# Minibinder edits at an acidic surface of a Streptomyces DUF551 protein

A single histidine stands out among the glutamates and aspartate that line this site on a DUF551 domain-containing protein from Streptomyces. The sequence shown may be one domain of that protein, and the binder is a helical minibinder of 89 residues.

Target sequence: MSEFIMPAGEEAHEILLDIAEEMVTIFHISRAEAVARINQAWGTQSFDEEPILLGHELPEHWAYAIYYVGDVPYWEAAADRSQWQVKEPPPSNSPMWTINPDA

Starting binder: RRRRRRRLYYRLIRVYRQALSINPAMREKYPITKADIVALLRGDIAVLRRLEKNLEEILDSNPDDPEAQRELTEEMKKVAREIEEALAQ

Structure prediction before any mutation:
Amino acid sequence: MSEFIMPAGEEAHEILLDIAEEMVTIFHISRAEAVARINQAWGTQSFDEEPILLGHELPEHWAYAIYYVGDVPYWEAAADRSQWQVKEPPPSNSPMWTINPDA
Amino acid sequence: RRRRRRRLYYRLIRVYRQALSINPAMREKYPITKADIVALLRGDIAVLRRLEKNLEEILDSNPDDPEAQRELTEEMKKVAREIEEALAQ
Repeated sequence: MSEFIMPAGEEAHEILLDIAEEMVTIFHISRAEAVARINQAWGTQSFDEEPILLGHELPEHWAYAIYYVGDVPYWEAAADRSQWQVKEPPPSNSPMWTINPDA
Repeated sequence: RRRRRRRLYYRLIRVYRQALSINPAMREKYPITKADIVALLRGDIAVLRRLEKNLEEILDSNPDDPEAQRELTEEMKKVAREIEEALAQ
């Protein structure tokens, strides 16, 4: 039913959708890829009980945490972004791709 | 809808944090807490009005960066207008 593979209550699900949309906007990737990266990063988590930690930061925070290796200072205009490493997306045959990327 | 309104609240929070960044003297008087963020995103109108009023006070104060203050004031007005439009629907 959900494109996200981990348990999530209604509020958490809406936040996950916002994170995916933020990733599309910031990183210029497909929504299928954004969802796959979220599934890869948090597929073993559970977001169905309080407190919902996803709501303690803006989706932008989580978008950067998922997309880049390690903690990157995305809030610093002067930061040297050339040092930031993008995480590899899930392999194309991974079950993390719950949305067909060819659609 | 609820997602569009929530995205407008994300923009308001970003402007608020940026306003405190360029006017750090106001952090003690007008903090924004994680509880404020949670309440706002859940639709608490009282929190919305308080944050909007506080943001106006922060941006009307003596800022360290007048150009950034002007840019943030323009964004604040745009976001506030869009929020009122969304709430009227």

All structures and binding outcomes here are computational estimates, and none has been measured. Each design is made from, and compared with, the working design, meaning the best one so far.

## Binder helices 1 and 3

Design 1, Y10H+R42N, comes out behind the starting binder in the prediction. It puts a smaller, more polar ring in helix 1 and removes a positive charge from helix 3. Neither binder is placed reliably on the target, so no contact explains the difference.

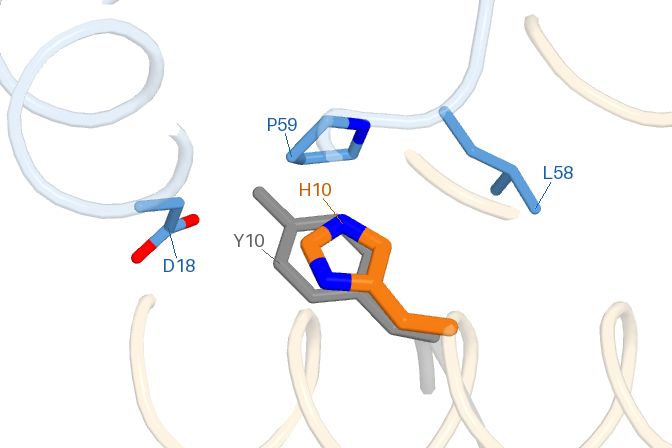
Y10H beside target Asp18, Leu58 and Pro59, with the old side chain in gray, the new one in orange and target residues in blue. Here and below, any dashes link polar atoms that lie close in one sampled model; the discussion ignores those that don't recur across predictions.

Design 2, V38T, leaves predicted binding about the same. Threonine keeps the branched shape of valine in helix 3 and adds a hydroxyl. The new residue only grazes target Gly55 and His56, and the edit is not kept.

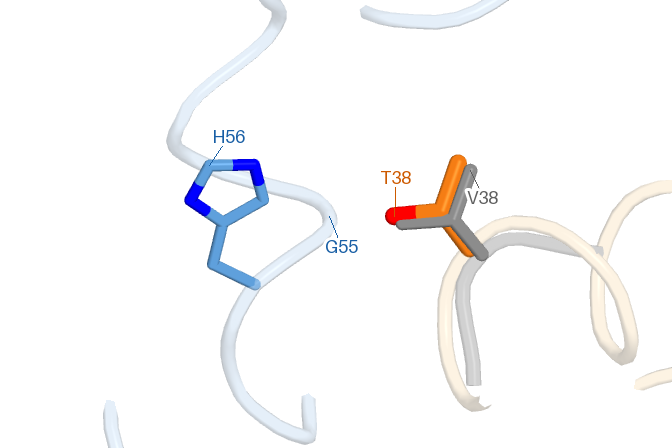
V38T with target Gly55 and His56.

With R2N+R6L in design 3, the modelled interaction gets weaker. Helix 1 loses two arginines, which plausibly reduces attraction to an acidic surface, although no dependable arrangement of the complex is available to confirm this.

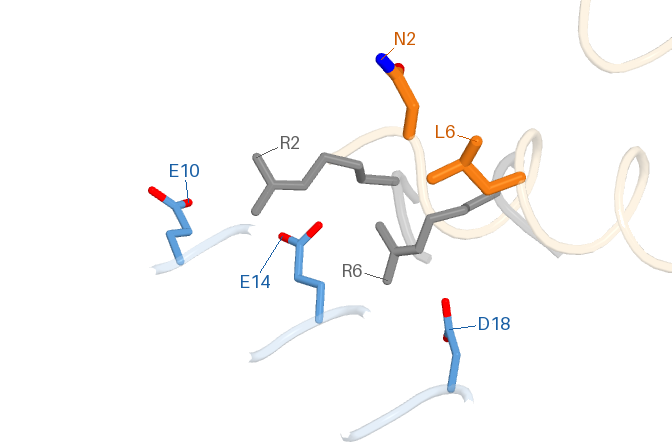
R2N+R6L near target Glu10, Glu14 and Asp18.

Design 4 carries K34I and is less likely to bind, by the model. A flexible, charged side chain in helix 3 becomes branched and hydrophobic. The binder's placement stays uncertain, leaving the cause open.

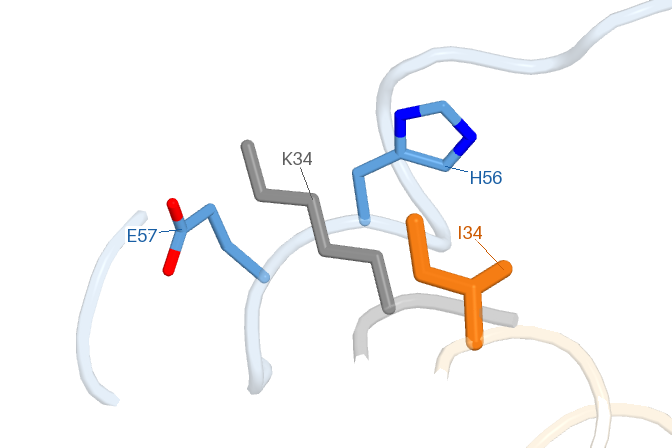
K34I alongside target His56 and Glu57.

In design 5, R6V is predicted to weaken binding. As a single edit, it shows that the model prefers arginine to valine at binder position 6. Lost charge, shorter reach and valine's poor fit to helices could all contribute, but there are no reliable contacts to compare.

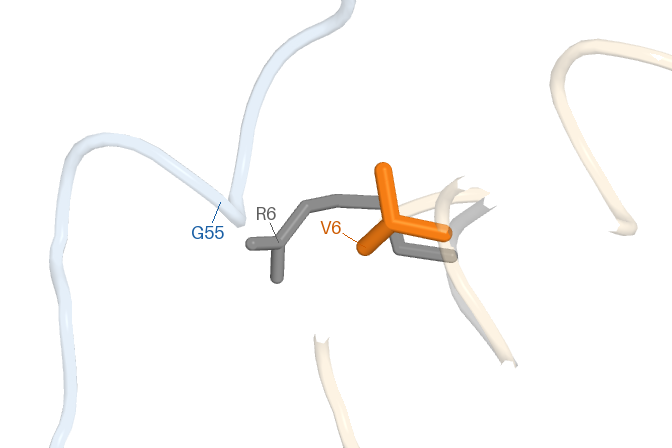
R6V near target Gly55, with the old binder laid onto the new pose.

Design 6, R6L+I13F, falls behind in the prediction, again without a settled placement. Both edits lie in helix 1. Leucine suits helices well, which hints that binder Arg6 offers more than helix stability, though the bulkier ring at position 13 may carry its own cost.

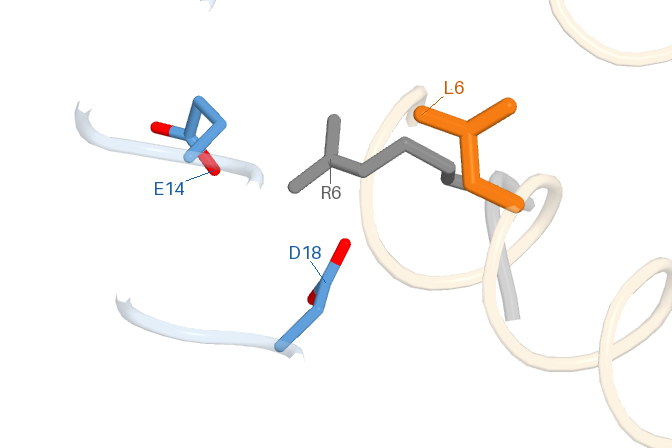
R6L with target Glu14 and Asp18.

R3N+Y10F gives design 7 a weaker modelled interaction. Helix 1 gives up a positive charge and the tyrosine hydroxyl while keeping the aromatic ring. Either loss could matter, and the poorly defined complex does not distinguish them.

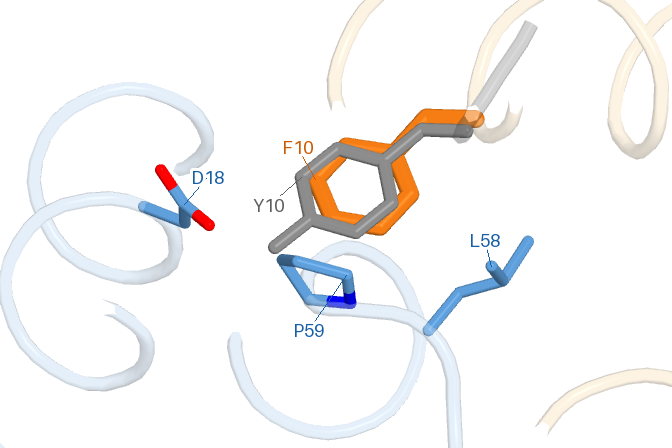
Y10F beside target Asp18, Leu58 and Pro59.

Design 8, R2L+I13T, is less likely to bind, by the model. The start of helix 1 loses a charge, and a hydrophobic side chain further along becomes smaller and more polar. No trustworthy contacts emerge for either position.

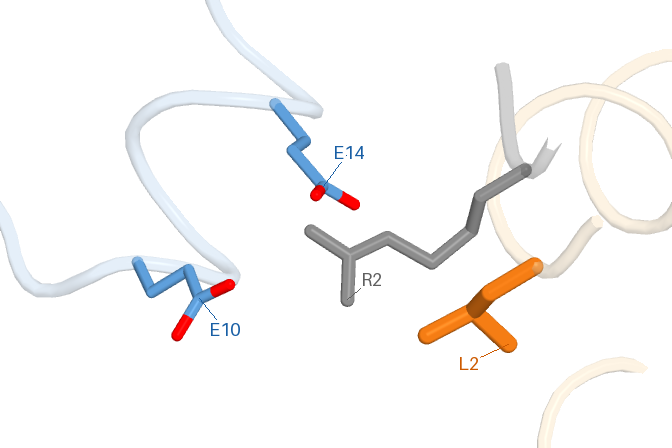
R2L near target Glu10 and Glu14.

For design 9, R17M+R42A is predicted to weaken binding. Helices 1 and 3 each lose an arginine. Reduced attraction to the target's carboxylates is a reasonable inference, but it rests on chemistry alone because the placement is unresolved.

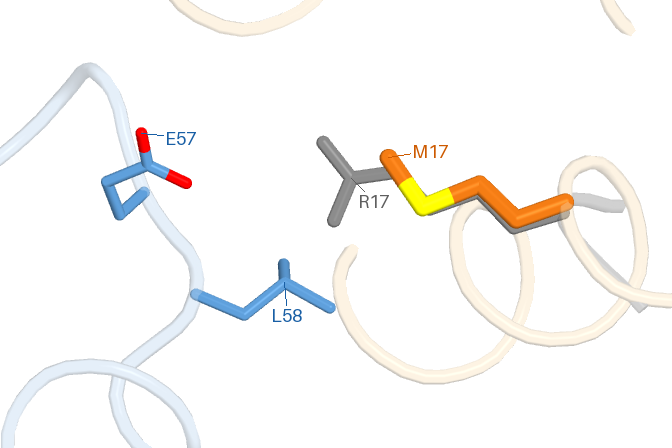
R17M with target Glu57 and Leu58.

Design 10, R2A+R17I, also comes out behind in the prediction. Two helix 1 arginines become nonpolar, which fits the same electrostatic reading without supplying contacts to test it. The starting binder remains the working design.

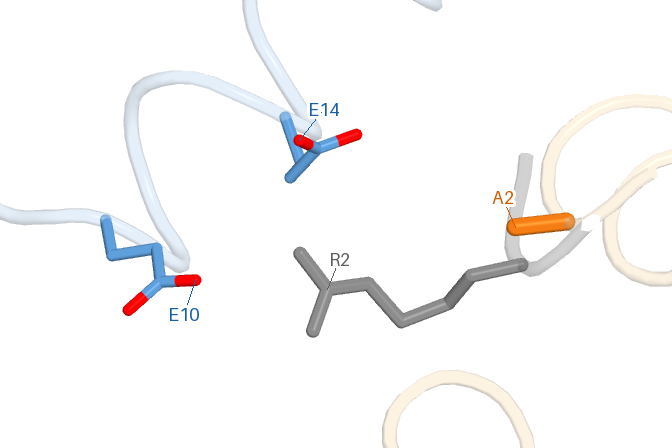
R2A alongside target Glu10 and Glu14.

## The patch around target Asp18 and Glu21

Design 11, R7K, comes out ahead in the prediction. The binder now takes a defined position, with Lys7 in helix 1 forming a salt bridge to target Glu21. Arginine and lysine are both positive, so net charge cannot explain the gain. Lysine's shorter side chain and compact ammonium group may fit this spot better. R7K is carried forward.

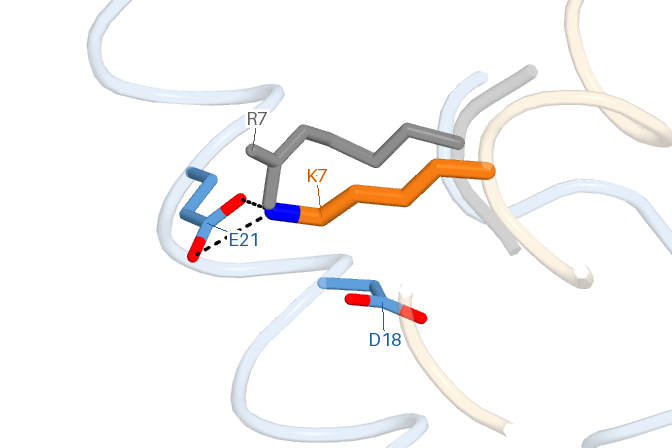
R7K beside target Asp18 and Glu21.

With Y10H+R42F in design 12, the modelled interaction gets much weaker. In the working design, binder Tyr10 hydrogen-bonds to target Asp18 and rests against both Asp18 and Pro59. Binder Arg42 lies along target Glu11 and forms salt bridges with Glu11 and Glu50. After the edits, the binder has no reliable placement. Histidine may be too short to replace the tyrosine, and phenylalanine cannot form salt bridges, but their separate costs are unknown. Neither edit is kept.

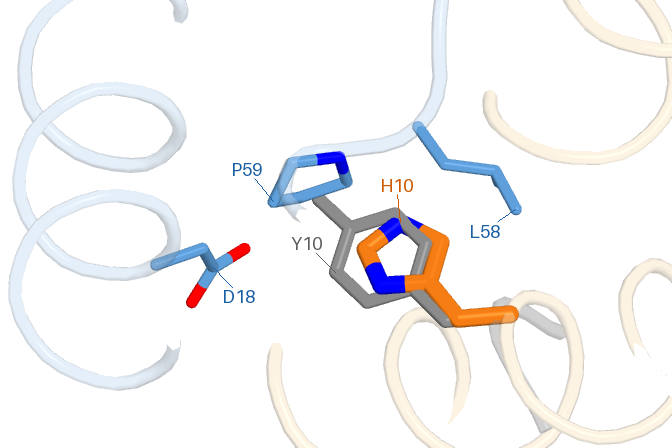
Y10H with target Asp18, Leu58 and Pro59.

## Binder helix 3 and the segment around target His56

Design 13, V38T+L41Y, is more likely to bind, by the model. Binder Val38 sits against target His56, whereas Thr38 hydrogen-bonds to the backbone of target Gly55, including a bond between the two main chains. Glycine has no side chain to shield its backbone, which suits a small polar partner. Binder Leu41 only brushes Gly55, while the larger Tyr41 reaches the hydrophobic side chain of target Ile15.

Elsewhere, binder Arg6 gains a salt bridge to target Asp18, and binder Lys34 and Ile37 settle against His56. V38T alone makes no clear difference in the starting binder, so the gain may come from Tyr41, from the pair, or from threonine acting in a binder that now has Lys7. Both edits join the working design.

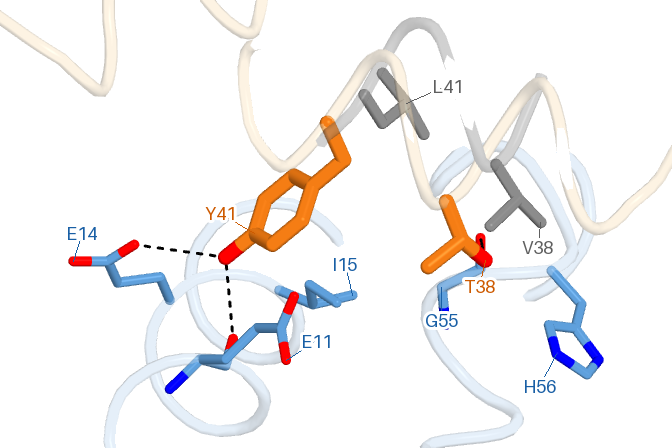
V38T+L41Y among target Glu11, Glu14, Ile15, Gly55 and His56.

In design 14, Y9A+K34S is predicted to strengthen binding greatly. Binder position 9, in helix 1, makes no lasting target contact as either tyrosine or alanine. Binder Ser34 lies against target His56, as the lysine does before the edit. The contact changes occur elsewhere: binder Lys7 gains a salt bridge to target Asp18 as binder Arg3 loses its own, binder Ile37 meets target Glu57, and binder Tyr41 leaves target Ile15.

Smaller side chains may let the two helices seat differently, but the contacts do not fully explain so large a gain, and neither edit can be credited alone. Since K34I also removes the charge and is predicted to weaken binding, size or polarity may matter more than charge at position 34. Both edits are carried forward.

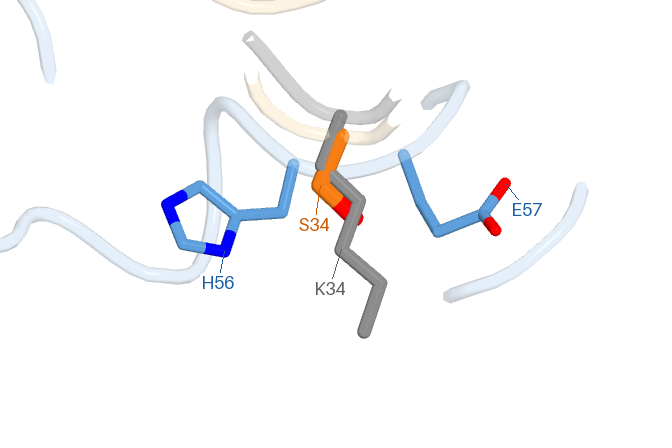
K34S beside target His56 and Glu57.

## Binder helix 1 and the helices outside the contact face

Design 15, R6Y+R14K, comes out far behind in the prediction. In the working design, binder Arg6 lies along target Glu14 and pairs with both Glu14 and Asp18, while binder Arg14 pairs with target Glu60. The edited binder loses its defined position. Tyrosine cannot offer a positive charge to these carboxylates, consistent with the earlier leucine and valine variants at position 6. Lysine keeps the charge at position 14, but its shorter reach may add to the loss. The working design stands.

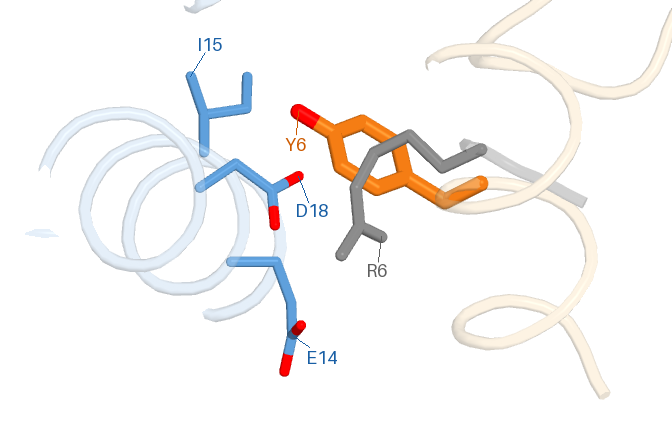
R6Y with target Glu14, Ile15 and Asp18.

Q69V+K78E makes design 16 less likely to bind, by the model. Both positions lie in helix 5, and neither holds a target contact before or after. Binder Tyr41 returns to target Ile15, which does not itself explain the decline. Replacing lysine with glutamate makes the binder less positive and might reduce long-range attraction. The edits are dropped.

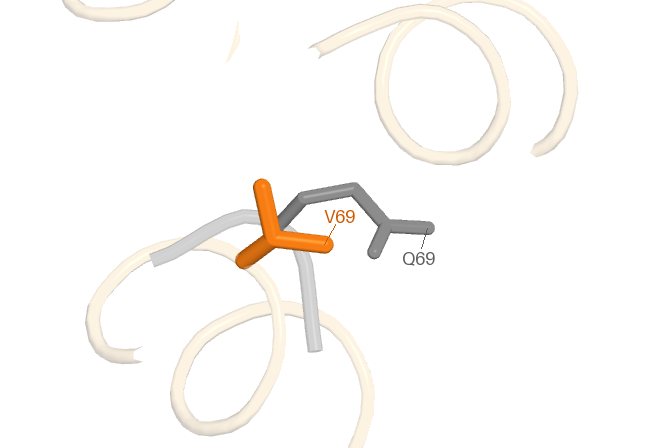
Q69V, with no target residue close enough to be drawn.

In design 17, E52L makes the modelled interaction much weaker. Neither side chain at this helix 4 position has a persistent target contact, yet the interface changes. Binder Arg2 loses its salt bridges to target Glu10 and Glu14, and binder Lys7 loses its bridge to target Asp18, while binder Tyr41 gains packing against target Ile15 and Pro59. The edit may shift the helical bundle and draw helix 1 away from its partners. Making the binder more positive is evidently not sufficient, and E52L is not kept.

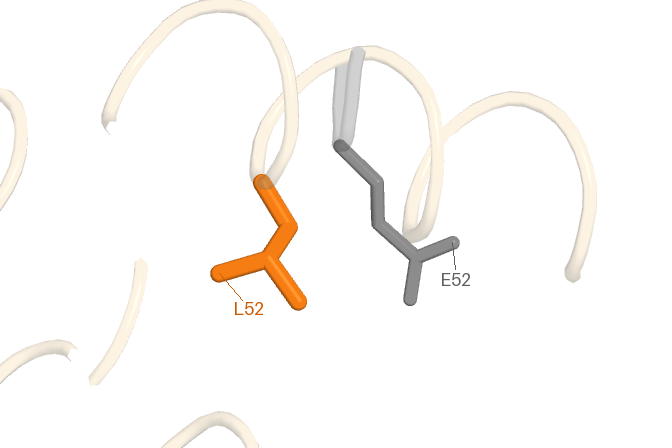
E52L, with no target residue near enough to appear.

Design 18, R2S+K7E, comes out behind in the prediction. Binder Arg2 rests on target Glu10 and pairs with Glu10 and Glu14, and binder Lys7 pairs with target Asp18 and Glu21. Neither Ser2 nor Glu7 keeps a steady contact. Serine is short and neutral, and glutamate is likely to be repelled by this patch, so either edit could account for the loss. The working design is unchanged.

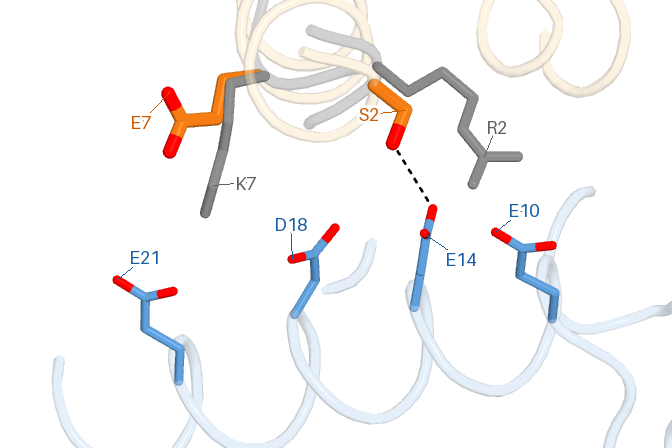
R2S+K7E near target Glu10, Glu14, Asp18 and Glu21.

For design 19, I13V+A86L is predicted to weaken binding sharply. Binder Val13 still touches target Leu58, as Ile13 does, and position 86 in helix 5 has no lasting target contact in either form. However, binder Tyr10 loses its packing on Leu58, binder Lys7 loses target Asp18, and binder Tyr41 regains target Ile15. The smaller valine may loosen the hydrophobic patch, or the larger leucine may disturb the bundle. Neither edit is retained.

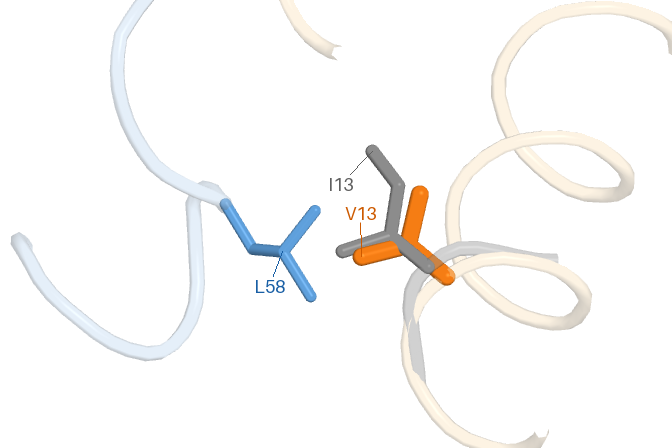
I13V beside target Leu58.

## The whole interface

Design 14 is the best overall and carries R7K+Y9A+K34S+V38T+L41Y. It comes out far ahead of the starting binder in the prediction, with a confidently modelled interface.

Final binder: RRRRRRKLAYRLIRVYRQALSINPAMREKYPITSADITALYRGDIAVLRRLEKNLEEILDSNPDDPEAQRELTEEMKKVAREIEEALAQ

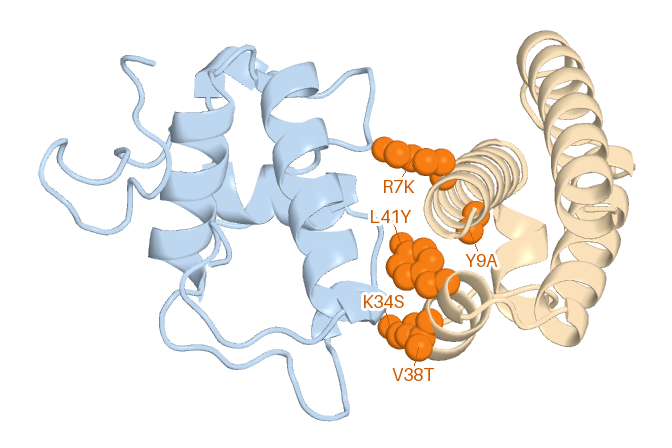
The final complex, with the target in pale blue, the binder in pale orange and side chains that differ from the start as orange spheres.

The predictions favor a binder that lays long, positive side chains along the target's acidic surface. On helix 1, Arg2, Arg3, Arg6 and Lys7 cover target Glu10, Glu14, Asp18 and Glu21, with lysine preferred over arginine at position 7. Binder Arg14 and Arg17 pair with target Glu60 and Glu57, respectively. Between these charged groups, binder Tyr10 offers a hydrogen bond to target Asp18 and a ring to target Leu58 and Pro59, while binder Ile13 adds hydrophobic contact with Leu58.

On helix 3, the favored arrangement places small Ser34 and hydrophobic Ile37 against target His56. Binder Thr38 and Tyr41 hydrogen-bond to the target backbone at Gly55 and Glu57, and binder Arg42 pairs with target Glu11 and Glu50. Alanine at binder position 9 is favored together with Ser34, although its separate contribution is unknown.

The predictions argue against neutralizing or reversing the interface charges, and against isoleucine at binder position 34. Replacements of binder Tyr10 or Ile13 also fare poorly, though always alongside another edit. Extra packing on target Ile15 is no dependable sign of improvement. Positions outside the contact face need care as well, since designs with a new leucine at binder position 52 or 86 lose helix 1 salt bridges and are predicted to bind much more weakly.